# Changing an antibody interface against a Vibrio oxidoreductase

The starting design is an antibody Fv modelled against an SDR family NAD(P)-dependent oxidoreductase from Vibrio. All three heavy-chain binding loops and the first light-chain loop rest on the target.

Target sequence, possibly one domain of the protein: MIVITGASSGLGAELAKLYDAEGKATYLTGRSESKLSTVTNCLSNNVGYRACDLASHQEVEQLFEQLDSIPSTVVHSAVCGFLS

Starting design: VH: QVQLVQSGAEVKKPGASVKVSCKASGYTFTDHRISWVRQAPGQGIEWMGWIAPVAGVTNYAQKVQGRVTMTTDRSTSTAYMDLRSLRSDDTAVYYCARDAYDKTGGDYLPTGMDVWGQGTTVTVSS VL: DVVMTQSPLSLPVTLGQPASISCRSSQSLVAYFGNIRLNWFQQRPGQSPRRLIYKASNRDSGVPDRFSGSGSGTDFTLKISRVEAEDVGFYYCMQHIKTPYTFGGGTKVEIK

Computed backbone of the complex, before any changes:
């Protein structure tokens, strides 16, 4: 499973589409539920999505605590770091 | 109340085209893909594809690839399915259905097709 | 393509008695987060399909609690605890883990 942060628009949205075209399972996160829905509706292999303030340490912790499997790849397309 | 209302029955000759409409109400049209399926008389159900309303991105079943075009009109919240080069084995009831997500909890996860239109009978005969 | 196999094809049932419909997929329908990509639909005579169950076991709003779904992986069951006259019609399972989305062949429930 590939987790893509900042997937609402821009580079993150384009990376989501590229991984999906390769047949990769994608889970999307970003600030805007409506923009995430728009990106997700274009994908065939989307696992799901969640709105998350990536600048919030607490929300980032909650996001990764709620994942039921360890992601094989985490793609950061936003300025905040999940693993810092 | 979420509702999908389809256009009326069509009778066509082989080689013609048909365009079925599906007007959505009771929800934000751009939040959901629309799937199209068909059911031949006395037969099971066959998925034809889906369309994402905002980007117009489509996914067509291989059986209808090259003969089908799915479009949307966001201003009227209406989805369209255009099937060309009709054959007698295209005789079926055609349905639109809304693709849905489970919104319980923080995760939005796909849940299949939750709401269906009333169906549009297309008869292809010489 | 994912093959969906339903049994039985025809299910005559006495009013008030239980009914059980089986659906088997050619591959696992379990996605991440335990999201089982299986729907059950009811199609009453002359009507469009109606979703009864999503995620293999979750009833949609307004679906009577006599309907229950169970199973995971490749083996799924729809049960009607006490069949009523209004339950007559066709029942279909569907997978949505991979395109093209595919349906079982259907089960005709009728009162004997």
């Amino acid at each position: 499973m590939i987790v893509i942060t900042g997937a609402s628009s821009g580079l993150g949205a384009e990376l989501a589409k590229l991984y999906d075209a390769e047949g990769k399972a994608t889970y999307l996160t970003g600030r805007s539920e409506s923009k995430l829905s728009t990106v997700t509706n274009c994908l065939s292999n989307n696992v799901g999505y969640r709105a998350c303030d990536l600048a919030s340490h607490q929300e980032v912790e909650q996001l990764f605590e709620q994942l039921d499997s360890i992601p094989s790849t985490v793609v950061h397309s936003a300025v905040c770091g999940f693993l810092s | 109340q979420v509702q999908l209302v389809q256009s009326g029955a069509e009778v066509k000759k082989p080689g013609a085209s048909v365009k079925v409409s599906c007007k959505a109400s009771g929800y934000t049209f751009t939040d959901h893909r629309i799937s199209w399926v068909r059911q031949a008389p006395g037969q099971g159900i066959e998925w034809m594809g889906w369309i994402a309303p905002v980007a117009g991105v489509t996914n067509y079943a291989q059986k209808v690839q090259g003969r089908v075009t799915m479009t949307t009109d966001r201003s009227t919240s209406t989805a369209y399915m255009d099937l060309r080069s009709l054959r007698s084995d295209d005789t079926a009831v055609y349905y639109c259905a809304r693709d849905a997500y489970d919104k319980t909890g923080g995760d939005y996860l796909p849940t299949g097709m939750d709401v269906w239109g009333q169906g549009t009978t297309v008869t292809v005969s010489s | 393509d994912v093959v969906m196999t339903q049994s039985p094809l025809s299910l005559p049932v006495t009013l008030g008695q239980p009914a059980s419909i089986s659906c088997r997929s050619s591959q696992s329908l379990v996605a991440y987060f335990g999201n089982i990509r299986l729907n059950w639909f009811q199609q009453r005579p002359g009507q469009s399909p109606r979703r009864l169950i999503y995620k293999a076991s979750n009833r949609d709003s307004g679906v009577p609690d006599r309907f229950s779904g169970s199973g995971s992986g490749t083996d799924f069951t729809l049960k009607i605890s006490r069949v009523e006259a209004e339950d007559v019609g066709f029942y279909y399972c569907m997978q949505h883990i991979k395109t093209p989305y595919t349906f079982g062949g259907g089960t005709k429930v009728e009162i004997k």

Binder residues carry H: or L: for heavy or light chain, and target residues have no prefix. Numbering is sequential along each chain.

CDR-H1 and CDR-H2 cover the target's helical residues T38, N41 and C42 and the following loop residues L43 and S44. CDR-H3 reaches strand residues Y27, Y49 and R50, along with helical E33, T40 and N41. CDR-L1 lays two aromatic rings, L:Y32 and L:F33, across a patch that includes M1, V47 and L67.

Every structure and effect on binding here is computed, not measured. Each step changes the running best and is compared with it.

## Step 1

What does H:W50→I do in CDR-H2?

Result: It is expected to reduce affinity greatly. The tryptophan lies against target C42 and L43, and the variant cannot be placed reliably. Isoleucine is also hydrophobic, but probably cannot cover the same surface as the broad indole ring. The starting design stays.

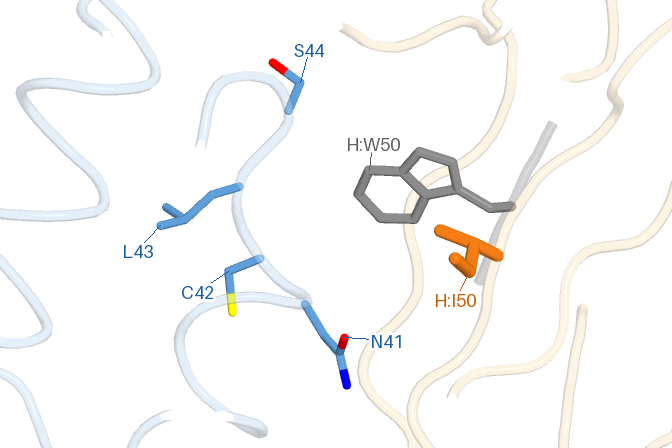
H:W50→I near target C42 and L43, with the old side chain gray, the new one orange and target residues blue. Here and below, any dashes link polar atoms that lie close in one sampled model; a bond that most other predictions lack is treated as absent in the text.

## Step 2

How does the design fare with H:Y101→G in CDR-H3 and L:K98→V in CDR-L3?

Result: The pair is expected to reduce affinity sharply and is dropped. H:Y101 contacts target T40 and Y49 and hydrogen-bonds to N41, while L:K98 has no consistent contact. No dependable pose emerges for the variant. Losing the ring and loosening the loop is a plausible cause, though the changes are not separated.

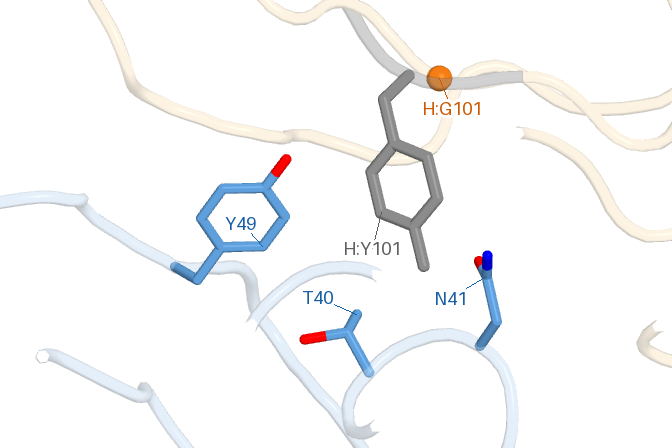
H:Y101→G beside target T40, N41 and Y49.

## Step 3

What follows from H:D107→N in CDR-H3 with L:V30→G in CDR-L1?

Result: Together they are expected to enhance affinity greatly, giving a new running best. The aspartate forms a salt bridge with target R50. Asparagine gives this up, keeps the hydrogen bond and packing with Y27, and adds a hydrogen bond to Q66. An amide can both donate and accept, which may suit these neighbours.

L:30 has no stable contact before or after, but nearby L:Y32 loses its hydrogen bond to the M1 backbone, and L:F33 loses contact with M1. Either change could contribute to the gain.

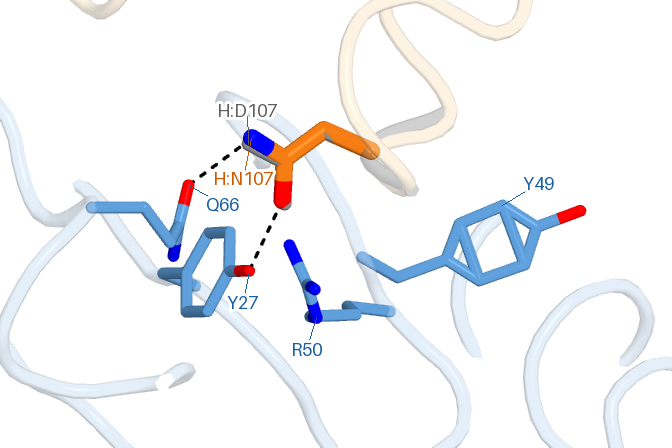
H:D107→N among target Y27, R50 and Q66.

## Step 4

What happens with H:Y108→R in CDR-H3 and L:Y32→F in CDR-L1?

Result: This is expected to reduce affinity, so neither is kept. Arginine preserves the backbone hydrogen bond and packing with target Y49, but replaces tyrosine's hydrogen bond and packing at E33 with a salt bridge. L:F32 still touches M1 and V47, exchanging A25 for S69. The new charge pair apparently does not repay what the two tyrosines provide.

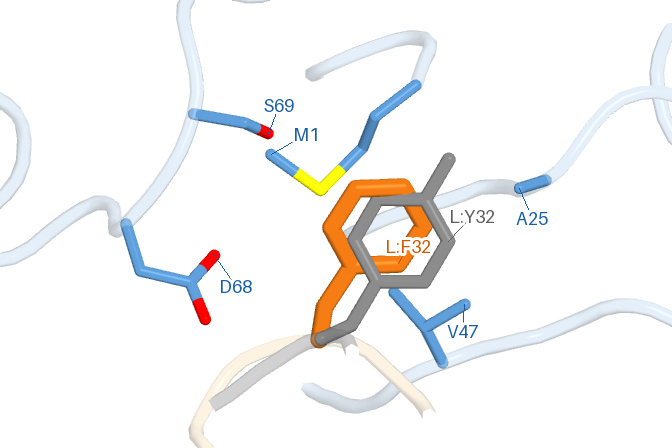
L:Y32→F near target M1, A25, V47 and S69.

## Step 5

What is the effect of H:N107→F with L:T99→G in CDR-L3?

Result: The combination is expected to reduce affinity strongly, and the running best stands. Phenylalanine touches target Y27 and Q66, but its ring cannot make asparagine's hydrogen bonds, a likely cost. L:99 has no lasting contact in either form. Elsewhere, H:Y101 gains packing against N41, and the H:D31 backbone loses a hydrogen bond to S37.

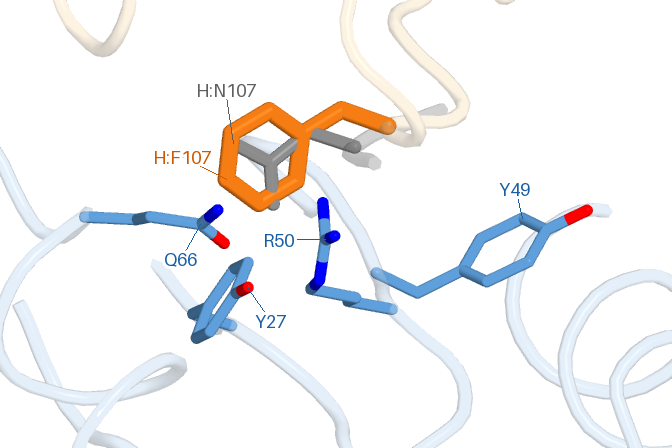
H:N107→F beside target Y27, R50 and Q66.

## Step 6

How do H:D31→T in CDR-H1 and L:R37→L in CDR-L1 affect the design?

Result: They are expected to reduce affinity and are set aside. The H:D31 backbone hydrogen-bonds to target S37 and N41, whereas threonine holds no regular contact. L:R37 hydrogen-bonds to the N46 backbone, while nonpolar leucine only grazes that residue.

The pose also shifts. H:W50 leaves C42 and L43, and H:R33 trades its hydrogen bond to the L43 backbone for one to N41. The cost may therefore be spread across the interface.

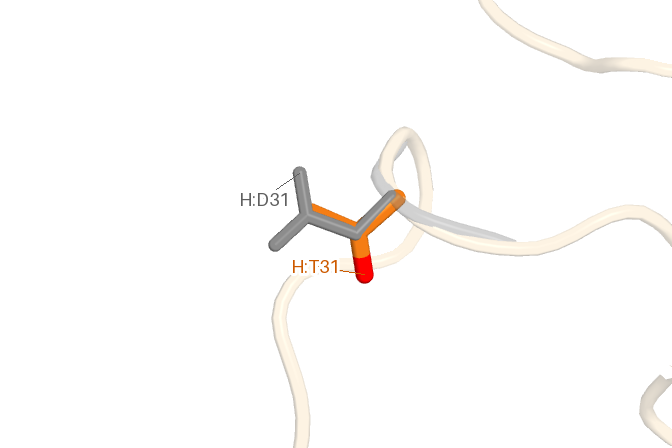
H:D31→T, with the old binder laid onto the new pose and no target residue close enough to draw.

## Step 7

What if H:V57→K in CDR-H2 accompanies H:N107→F?

Result: A large reduction in affinity is expected, leaving the running best unchanged. Lysine rests against target C42, as valine does. H:F107 touches Y27, R50 and Q66 without asparagine's hydrogen bonds, and the H:G105 backbone loses its bond to R50. The resemblance to step 5 casts suspicion on phenylalanine, although lysine may also cost something.

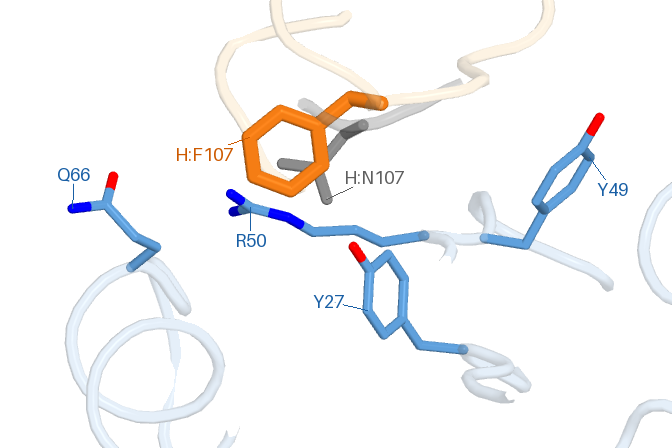
H:N107→F with target Y27, Y49, R50 and Q66.

## Step 8

Where does H:V54→G in CDR-H2, combined with L:Y32→F, lead?

Result: The pair is expected to reduce affinity and is not carried forward. Glycine loses valine's contact with target T38. L:F32 again swaps A25 for S69, and H:N107 loses its hydrogen bond to Q66. Both the missing valine side chain and the missing tyrosine hydroxyl could matter.

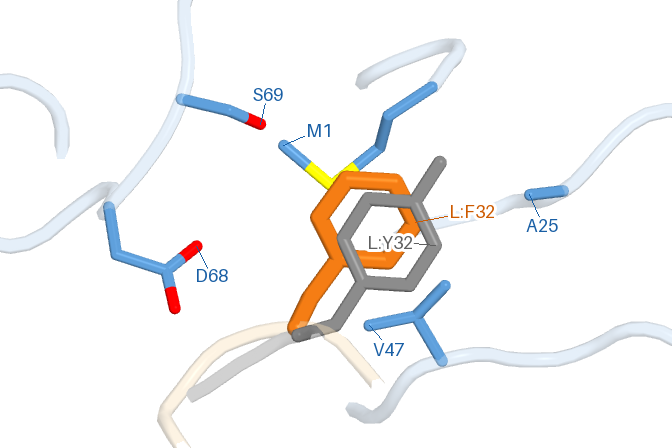
L:Y32→F among target M1, A25, V47 and S69.

## Step 9

What does H:Y108→F do on its own?

Result: It is expected to enhance affinity and joins the running best. Phenylalanine keeps the packing against target E33 and Y49 and the backbone-to-backbone hydrogen bond with Y49, losing only the hydrogen bond to E33. The ring seems to be the useful part. The hydroxyl's bond may not repay the cost of removing water from these polar groups.

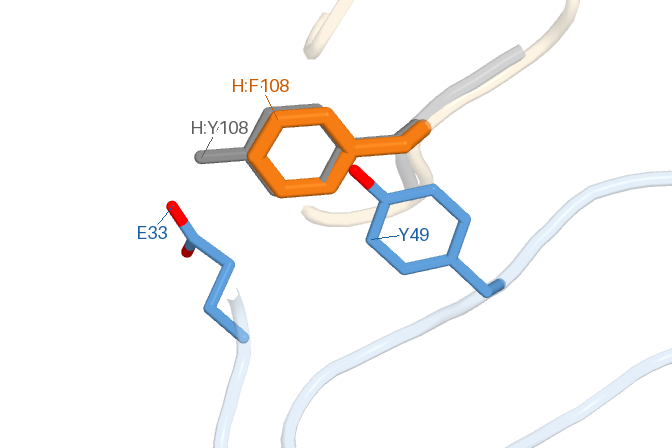
H:Y108→F beside target E33 and Y49.

## Step 10

How does H:N107→F fare alongside H:F108→Y?

Result: These changes are expected to reduce affinity greatly, and both are discarded. H:F107 contacts target Y27 and R50 but lacks the hydrogen bonds to Y27 and Q66. H:Y108 keeps its Y49 contacts, leaves E33 and hydrogen-bonds to N41, while H:Y101 comes away from Y49. Reversing step 9 probably explains part of the loss, and H:F107 is again a likely contributor.

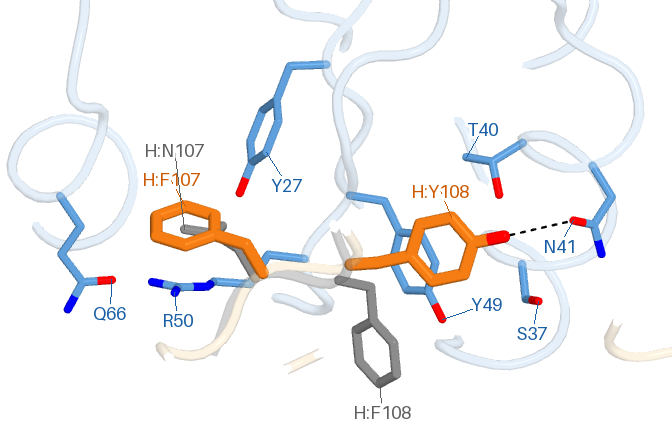
H:F108→Y and H:N107→F near target Y27, N41, Y49, R50 and Q66.

## Step 11

What comes of L:H96→R in CDR-L3?

Result: Affinity is expected to stay about the same, so the running best keeps histidine. Neither side chain engages the target consistently, which may explain the tolerance. H:Y101 gains a hydrogen bond to target T40 without evident benefit.

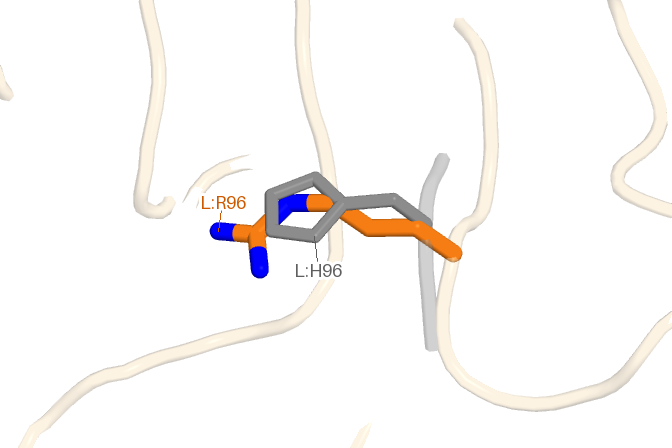
L:H96→R, with no target residue near enough to show.

## Step 12

What happens with H:T111→W in CDR-H3 and L:I36→R in CDR-L1?

Result: The pair is expected to enhance affinity, and both enter the running best. Neither position makes a persistent target contact before or after. Elsewhere, H:Y101 gains a hydrogen bond to target N46 as L:R37 loses its bond to that residue's backbone. The contacts do not clearly explain the gain, though an effect on loop shape is possible.

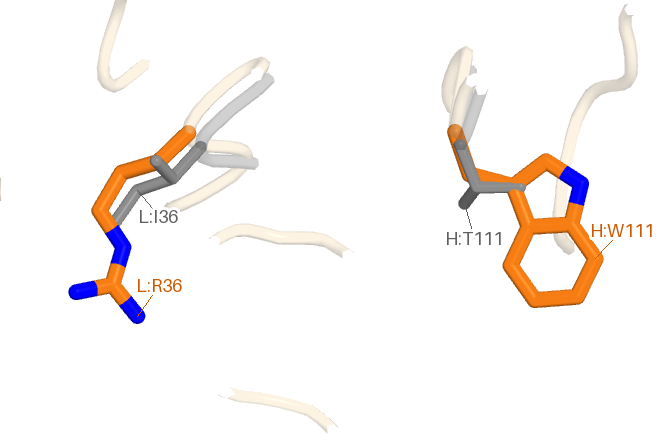
H:T111→W and L:I36→R, with no target residue close enough to draw.

## Step 13

How does the design respond to L:Y32→N with L:T99→D?

Result: Affinity is expected to fall steeply, and neither change is retained. L:Y32 covers target M1, A25 and V47, while L:T99 only brushes S44. The variant's placement is uncertain. Small, polar asparagine probably suits that nonpolar patch poorly, but the added charge could also contribute.

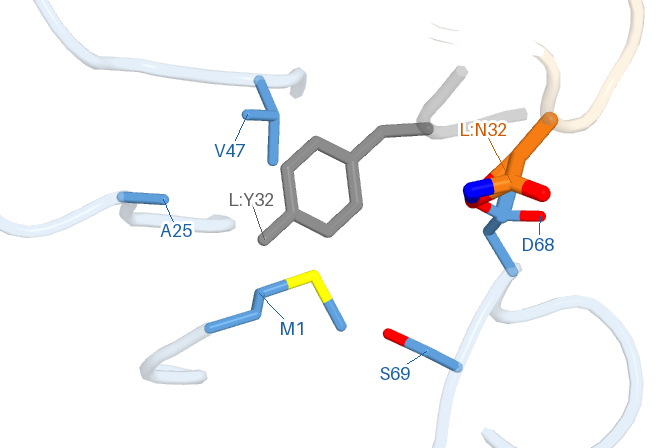
L:Y32→N near target M1, A25 and V47.

## Step 14

What do H:G106→M and H:P110→A do within CDR-H3?

Result: They are expected to reduce affinity greatly, so the running best holds. H:G106 only skims target Y49 and R50, and H:P110 lightly touches N46, V47 and G48. The variant has no trustworthy pose. Glycine permits unusual backbone angles and proline restricts them, so these residues may shape the loop for its other contacts.

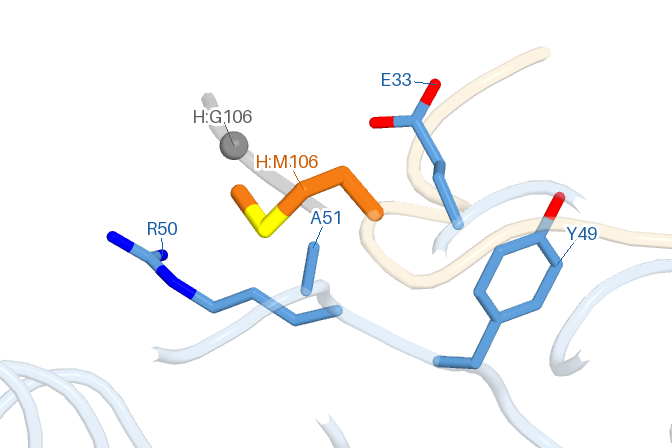
H:G106→M near target E33, Y49 and R50, with the variant laid onto the earlier design's pose.

## Step 15

What is the outcome of L:Y32→R with L:F33→V in CDR-L1?

Result: This pair is expected to reduce affinity sharply and is dropped. L:Y32 rests on target M1, A25 and V47. L:F33 lies against Y27 and L67, and its backbone hydrogen-bonds to D68. The variant cannot be positioned with confidence, but replacing both rings with a charged chain and a short branched one likely removes much of this loop's packing.

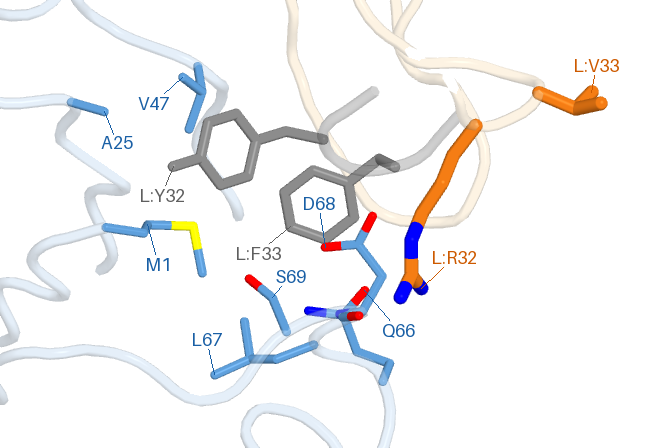
L:Y32→R and L:F33→V near target M1, V47, L67 and D68, with the variant laid onto the earlier design's pose.

## The final design

The overall best comes from step 12 and carries H:D107→N, H:Y108→F, H:T111→W, L:V30→G and L:I36→R. Together these are expected to enhance affinity greatly over the start, and the interface is predicted with confidence.

Final design: VH: QVQLVQSGAEVKKPGASVKVSCKASGYTFTDHRISWVRQAPGQGIEWMGWIAPVAGVTNYAQKVQGRVTMTTDRSTSTAYMDLRSLRSDDTAVYYCARDAYDKTGGNFLPWGMDVWGQGTTVTVSS VL: DVVMTQSPLSLPVTLGQPASISCRSSQSLGAYFGNRRLNWFQQRPGQSPRRLIYKASNRDSGVPDRFSGSGSGTDFTLKISRVEAEDVGFYYCMQHIKTPYTFGGGTKVEIK

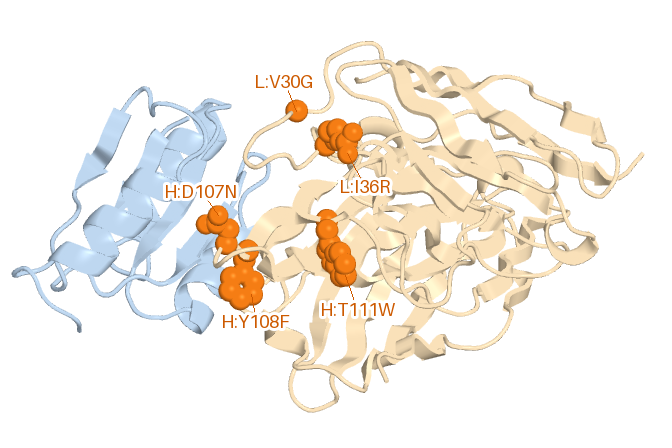
The whole final complex, with the target pale blue, the binder pale orange and side chains that differ from the start as orange spheres.

## What this target wants from a binder

The predictions favor aromatic packing supported by selected hydrogen bonds. The clearest evidence comes from single changes: tryptophan over isoleucine at H:50, against target C42 and L43, and phenylalanine over tyrosine at H:108, against E33 and Y49.

Paired changes suggest keeping H:Y101 against Y49, L:Y32 over M1, A25 and V47, and L:F33 against Y27 and L67. At H:107 they favor a neutral amide that hydrogen-bonds to Y27 and Q66. They also support retaining H:D31 and H:V54 along the target helix, and H:G106 and H:P110 within CDR-H3. L:G30, H:W111 and L:R36 belong to favored pairs, but their individual roles are unresolved.

The predictions argue against replacing the contacting rings with small or charged side chains, and against phenylalanine at H:107, which accompanies a large expected loss each time it appears. An extra salt bridge or hydrogen bond does not by itself promise higher predicted affinity.